# Nanobody designs against CutA

The target was the cation tolerance protein CutA from Acidobacteriota.

Target sequence: MGADTDFIIVLTTFPIDGDADRLATALVDERLAACVNVLPPMRSIYAWKGATEQADERQLVIKTSRHRMRALETRLRELHPYDVPEFLVLSVLEGSRDYLFWVAESTK

Starting nanobody, numbered sequentially along the chain: QVQLQESGGGTVQPGGSLKLSCSAAPELLRIVSTMGWFRQAPGQEREFVAGIYLKNGATYYADSVKGRFTISRDNAMNAVYLQMNSVKAEDTAVYYCAASSNPRAQYRASTYDYWGQGTQVTVSS

Here is the predicted structure of the unmutated complex.
């Protein structure tokens, strides 16, 4: 395990009728993510042009190494149906050693 | 100003097919993120039918039309179509083309900024 290896979680929403599994599979196959959770349908409430609006979406939770972050963002923008998809990066402060080793090996 | 115009409405027998077209002004296509079809039967609220994300062509449908209707976009980039197959009496409605600048617009009519005048589809035995 190399020193200074950092891990991140990336949050991105996805339209309920879109093919989230196809995006998730591509990210894992291309080693841009170790795992992508495709969560159940949810209601998003948001502001748009002075009004409160709604969308039915899924939350995707992406687990990866920080060094993949830029490539992940580029690829996600290519595959995502939204013009400006959510891309929020959260640092993983700590995790179990064996799990983080697996994340590192899956995204090298 | 007229930025969306539907055509192709008419009478069709149950089980038949009909194709609707929506012509979009080029300047509108530069500012919208999605286009779609809604329909309204007499005494009913306007109901979502199908939509398409203009960035990558991904499509989405109301449950009531999945497997029977197909939304598509012409490679010439100025038209959106609704292919209606296996039509049913409950598909009778005025069909509206709509477009949205909201990047997360889906099935809610309130998220669509631009509307056509509508075209009547009547399914009659």
């Amino acid at each position: 395990m190399g020193a200074d290896t950092d891990f991140i979680i990336v949050l991105t929403t996805f339209p309920i009728d879109g093919d989230a599994d196809r995006l998730a599979t591509a990210l894992v196959d291309e080693r841009l993510a170790a795992c992508v959770n495709v969560l159940p349908p949810m209601r998003s409430i948001y502001a748009w042009k002075g009004a409160t609006e709604q969308a039915d979406e899924r939350q995707l939770v992406i687990k990866t190494s920080r060094h993949r972050m830029r490539a992940l963002e580029t690829r996600l923008r290519e595959l995502h149906p939204y013009d400006v998809p959510e891309f929020l990066v959260l640092s993983v402060l700590e995790g179990s050693r064996d799990y983080l080793f697996w994340v590192a090996e899956s995204t090298k | 100003q007229v930025q969306l115009q539907e055509s192709g409405g008419g009478t069709v027998q149950p089980g038949g097919s009909l194709k609707l077209s929506c012509s979009a002004a080029p300047e509108l296509l530069r500012i919208v993120s999605t286009m779609g079809w809604f329909r309204q039967a007499p005494g009913q609220e306007r109901e979502f039918v199908a939509g398409i994300y203009l960035k990558n062509g991904a499509t989405y449908y109301a449950d009531s039309v999945k497997g029977r209707f197909t939304i598509s976009r012409d490679n010439a980039m100025n038209a959106v179509y609704l292919q209606m197959n296996s039509v049913k009496a409950e598909d009778t409605a005025v069909y509206y083309c709509a477009a949205s600048s909201n990047p997360r617009a889906q099935y809610r009519a309130s998220t669509y900024d631009y509307w056509g005048q509508g075209t009547q589809v009547t399914v009659s035995s």

All structures and outcomes below were predicted by a model, and none was measured.

## 1. R104->G

R104->G in CDR3 ranked lower than its parent, the starting nanobody, and was dropped. The arginine had rested against target Y46 and Y82 and formed a salt bridge with E57. Glycine has no side chain to supply packing or charge, which probably explains why the model could not place this variant reliably.

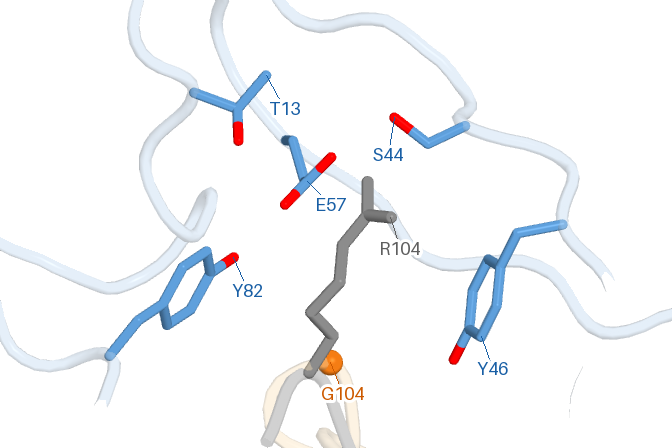
R104->G near target Y46, E57 and Y82, with the old side chain gray, the new one orange and target residues blue. In every panel, a dashed line is a polar contact in that particular model; the text goes by what most predictions agree on, which may be fewer bonds.

## 2. N102->G

N102->G in CDR3 left the ranking about level and was not kept. The asparagine had hydrogen-bonded to target Y46 and leaned on W48, which glycine only grazed. Binder S33 also lost its hydrogen bond to target D83, but binder P103 gained contact with Y46, perhaps compensating.

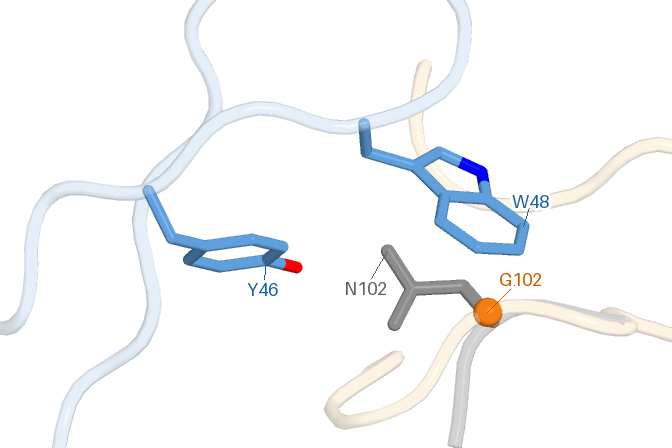
N102->G beside target Y46 and W48.

## 3. Y53->D/R104->P

Y53->D/R104->P came out far behind in the prediction, with no dependable pose, and was discarded. In CDR2, aspartate put a charge where a ring had covered target P15, P81 and Y82. In CDR3, proline removed the arginine's salt bridge and restricted the backbone. Either could have done the damage.

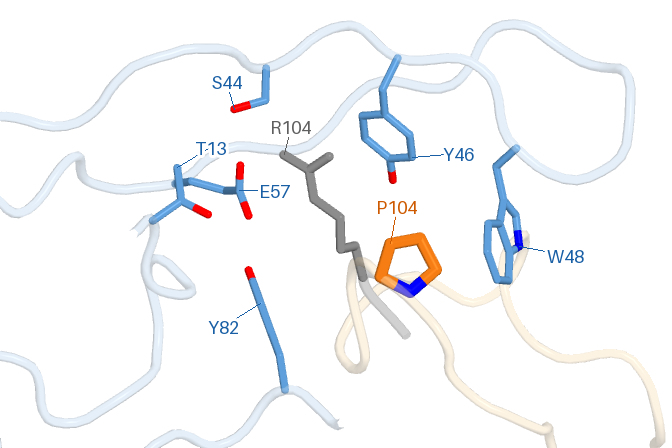
R104->P with target Y46, E57 and Y82.

## 4. S33->Y/T111->S

With S33->Y/T111->S, predicted affinity was essentially unchanged, so the parent stayed. In CDR1, tyrosine lay against target D83 where serine had made a hydrogen bond. CDR3 position 111 made the opposite trade, replacing packing against target E53 with a hydrogen bond.

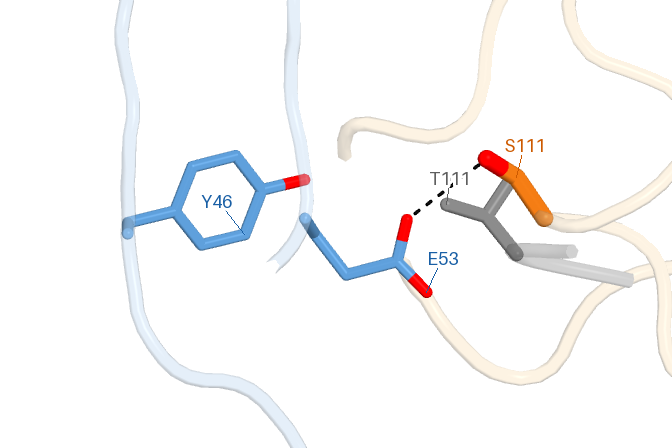
T111->S near target Y46 and E53.

## 5. Y53->W/D113->Y

Y53->W/D113->Y was much less likely to bind, by the model, and was dropped. Tryptophan may have been too large for the spot against target P15, P81 and Y82, while tyrosine in CDR3 could not replace aspartate's salt bridge to target K49. No reliable complex emerged, and the two effects could not be separated.

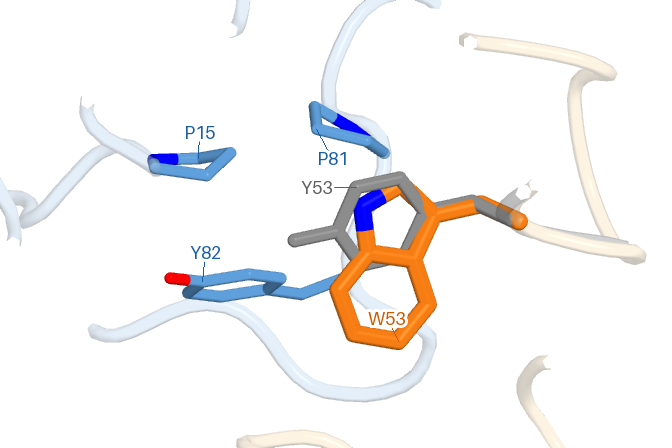
Y53->W laid onto the earlier design's pose, with target P15, P81 and Y82.

## 6. Y107->F

Y107->F in CDR3 ranked alongside the parent and was not retained. Without its hydroxyl, the ring lost the hydrogen bond and packing with target D56 and met D17 instead. Among other shifts, binder R108 left target Q54 and paired with D56, possibly offsetting the loss.

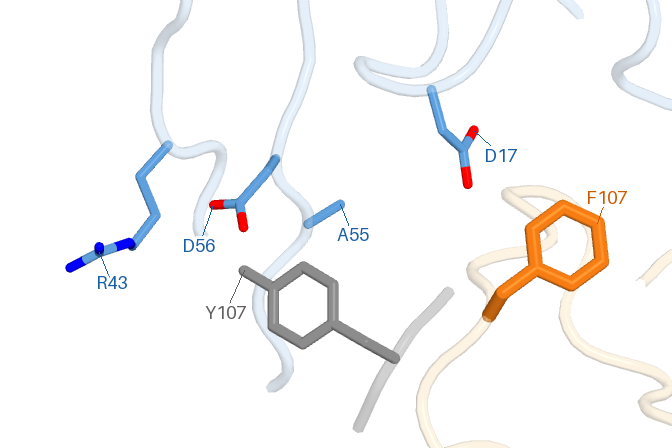
Y107->F with target D17, A55 and D56.

## 7. R104->K/D113->N

The prediction put R104->K/D113->N about even with the parent, which remained in place. Lysine preserved the salt bridge to target E57 and the packing on Y46, though not on Y82, suggesting that another long, positive side chain could serve. Asparagine gave up the salt bridge to target K49 and settled against W48. Binder S101 and P103 lost their respective contacts with K49 and W48.

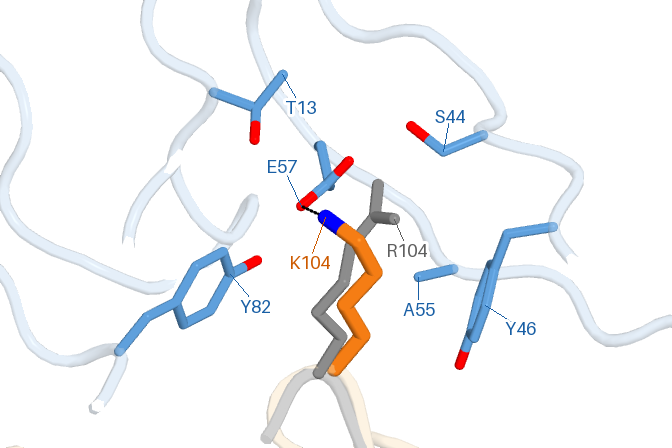
R104->K among target Y46, E57 and Y82.

## 8. Y53->F

Y53->F made no real difference to predicted affinity and was not adopted. Phenylalanine covered target P15, P81 and Y82 as tyrosine had. Proline rings stack well against aromatics, so the ring appeared to matter more than the hydroxyl.

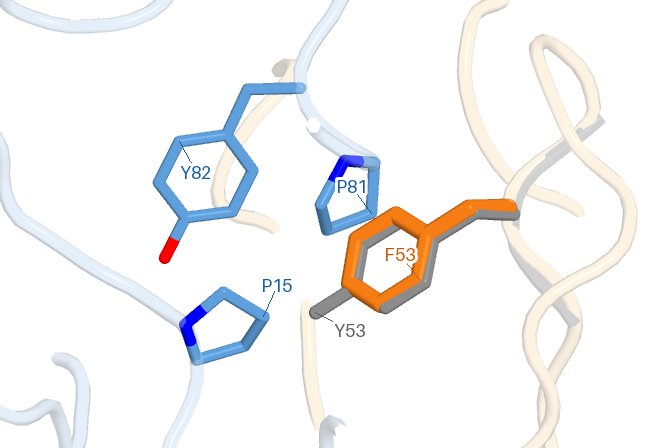
Y53->F against target P15, P81 and Y82.

## 9. S101->P

S101->P in CDR3 also ranked level, leaving the parent unchanged. Serine's hydrogen bond to target K49 gave way to proline packing against W48. That bond seemed replaceable by a nonpolar contact.

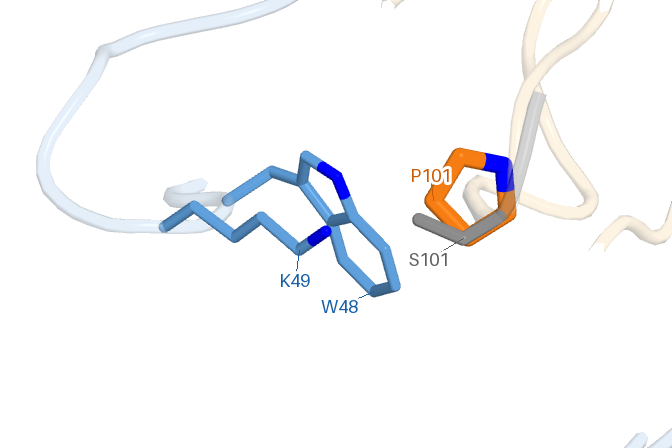
S101->P beside target W48 and K49.

## 10. S101->N/A105->I

Predicted affinity was lower for S101->N/A105->I, and the pair was dropped. Asparagine kept the hydrogen bond to target K49, and neither residue at 105 made lasting target contact. The losses lay further along CDR3: binder Q106 let go of target A55, and both Q106 and binder Y107 lost hydrogen bonds to D56. The branched isoleucine may have reshaped the loop, but it was not tested alone.

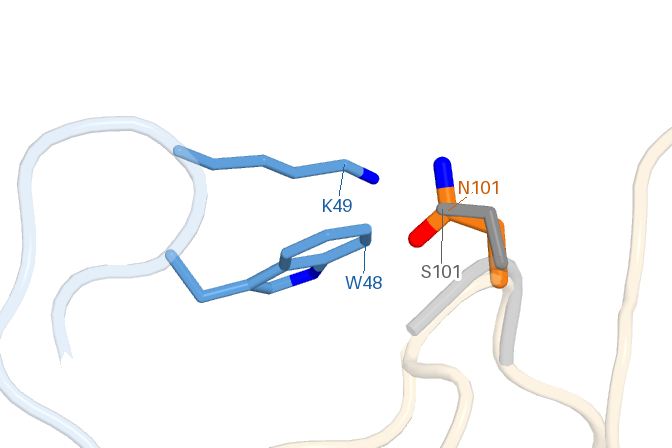
S101->N near target W48 and K49.

## 11. D113->S

D113->S ranked far lower and was discarded. Serine removed the salt bridge to target K49, and the model found no convincing pose. Charge alone seemed an incomplete explanation, since neutral asparagine had been tolerated alongside R104->K in design 7. A side chain of aspartate's size and shape may have helped support CDR3.

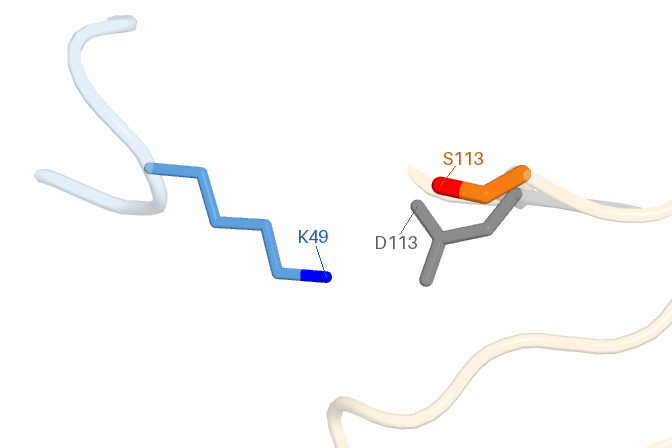
D113->S laid onto the earlier design's pose, near target K49.

## 12. R108->K

R108->K in CDR3 was about as likely to bind as the parent, by the model, and was not kept. Arginine had formed a salt bridge with target E53 and rested on Q54, whereas lysine merely brushed them. Those contacts apparently contributed little.

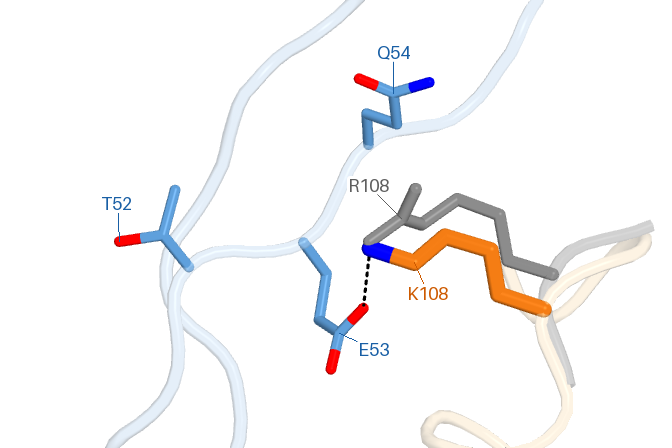
R108->K near target E53 and Q54.

## 13. L28->I/T111->S

L28->I/T111->S came out ahead in the prediction and became the new parent. Serine again replaced packing against target E53 with a hydrogen bond, a natural match of hydroxyl to carboxylate. CDR1 position 28 had no persistent target contact before or after. Because T111->S had brought no gain when paired with S33->Y, the contacts did not settle which substitution was responsible.

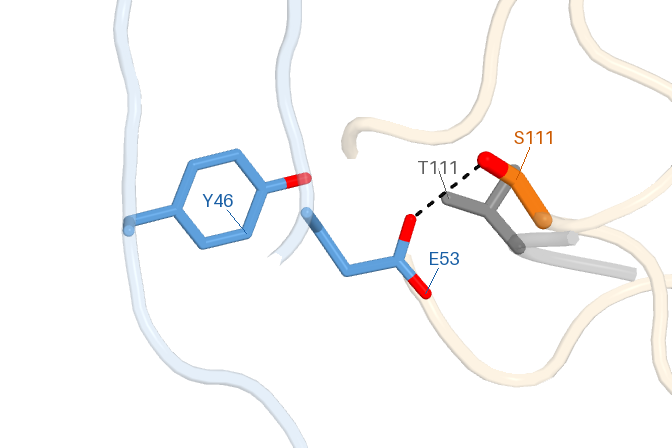
T111->S with target Y46 and E53.

## 14. S101->T

S101->T ranked about the same as the new parent and was not carried forward. Threonine retained a hydroxyl and the hydrogen bond to target K49, and its extra methyl added no evident contact.

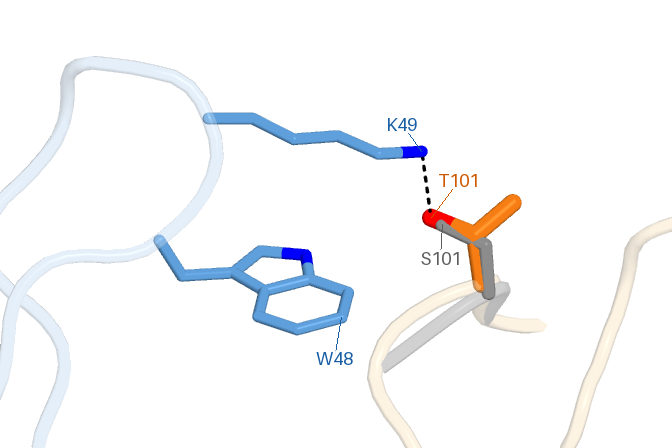
S101->T beside target W48 and K49.

## 15. S33->G/P103->R

For S33->G/P103->R, predicted affinity was lower, so design 13 remained the parent. Glycine lost serine's hydrogen bond to target D83. In CDR3, arginine packed against D83 and formed a salt bridge with it, replacing proline's contact with target W48. The new charge pair was not enough, and either the more flexible CDR1 or the bulkier residue at 103 could have been the cost.

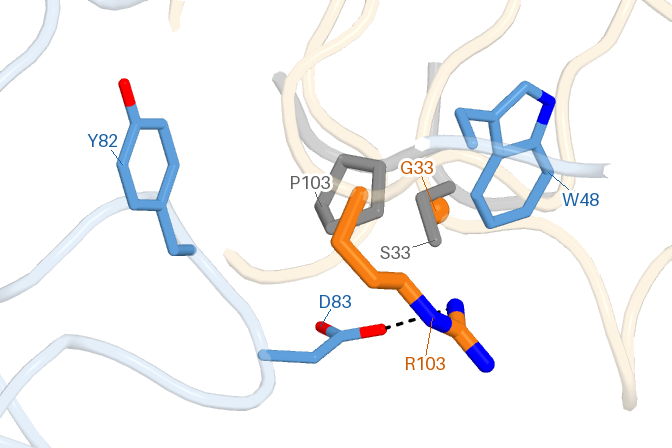
P103->R and S33->G with target W48, Y82 and D83.

## 16. R104->H/R108->I

R104->H/R108->I fell far behind in the prediction, gave no trustworthy pose and was dropped. Histidine is shorter than arginine and mostly uncharged, making it a poor salt-bridge partner for target E57. Isoleucine replaced an arginine that, in this parent, had only rested on target Q54. Earlier results pointed toward position 104, although this pair could not confirm it.

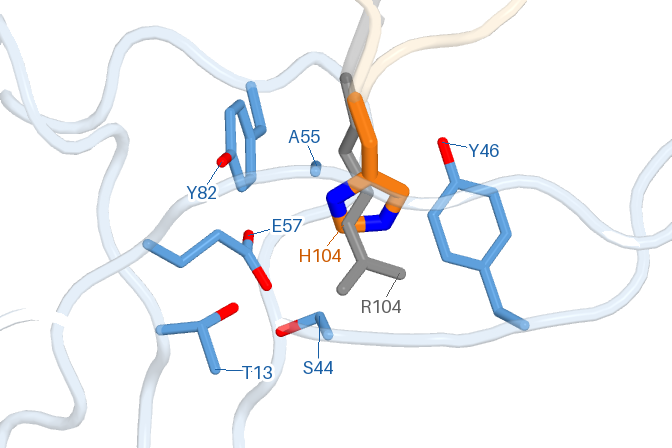
R104->H among target Y46, E57 and Y82.

## 17. P103->H/Q106->R

P103->H/Q106->R ranked lower and was not kept. Histidine traded proline's contact with target W48 for packing along Y82, D83 and V84 and a hydrogen bond to the D83 backbone. Arginine lay against target P15, abandoning glutamine's packing on A55 and D56 and its bond to the D56 backbone. As in design 10, losing that grip accompanied a lower rank, hinting that it outweighed the new contacts.

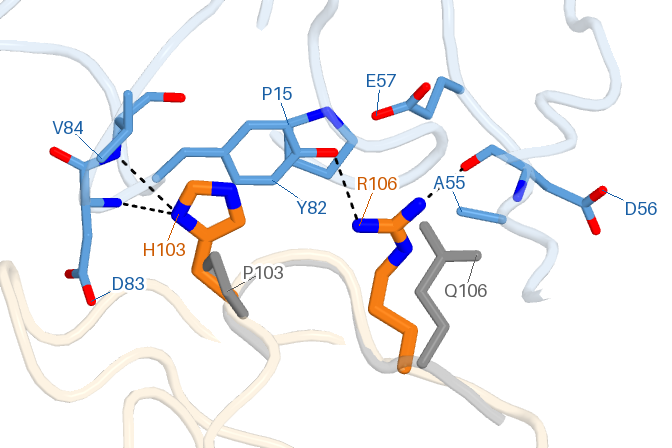
Q106->R and P103->H with target P15, A55, D56 and Y82 to V84.

## 18. P103->Q

P103->Q was more likely to bind than the parent, by the model, and was kept. In place of proline's contact with target W48, glutamine lay against Y82 and hydrogen-bonded to the backbone of D83 and V84. Binder R104 gained a hydrogen bond to target S44, and binder Q106 kept its hold. An amide can both donate and accept hydrogen bonds, which plausibly suited this stretch of target backbone.

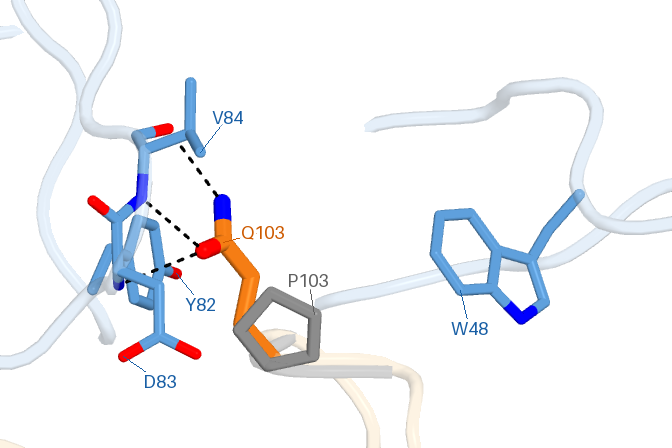
P103->Q with target W48, Y82, D83 and V84.

## The final design and what the target wants

Design 18 was the best overall, carrying L28->I/P103->Q/T111->S. It ranked far higher than the starting nanobody, with moderate confidence in its predicted interface.

Final sequence: QVQLQESGGGTVQPGGSLKLSCSAAPEILRIVSTMGWFRQAPGQEREFVAGIYLKNGATYYADSVKGRFTISRDNAMNAVYLQMNSVKAEDTAVYYCAASSNQRAQYRASSYDYWGQGTQVTVSS

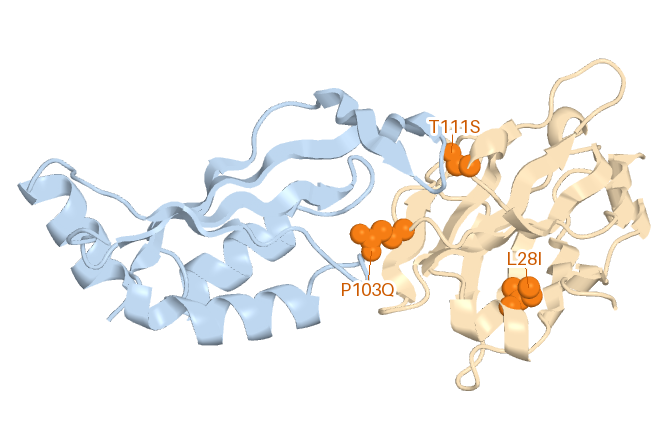
The final complex, with the target pale blue, the binder pale orange and side chains that differ from the start as orange spheres.

The predictions favored a CDR3 with a long, positive side chain at 104, reaching target E57 beside Y46. They favored glutamine at 103 for the backbone of target D83 and V84, and an undisturbed binder Q106 against target A55 and D56. In CDR2, tyrosine or phenylalanine at 53 suited target P15, P81 and Y82, while binder K55 and N56, never varied, bonded to the nearby target backbone. Serine at binder 111 suited target E53, though its benefit was never isolated.

Binder positions 101, 102, 107 and 108 tolerated the single substitutions tried. The predictions argued against glycine at 104 and serine at 113, where aspartate remained the safest choice even though its salt bridge to target K49 was not among the final contacts. On evidence from paired substitutions only, they also disfavored proline or histidine at 104, aspartate or tryptophan at 53, and changes that pulled binder Q106 off target D56.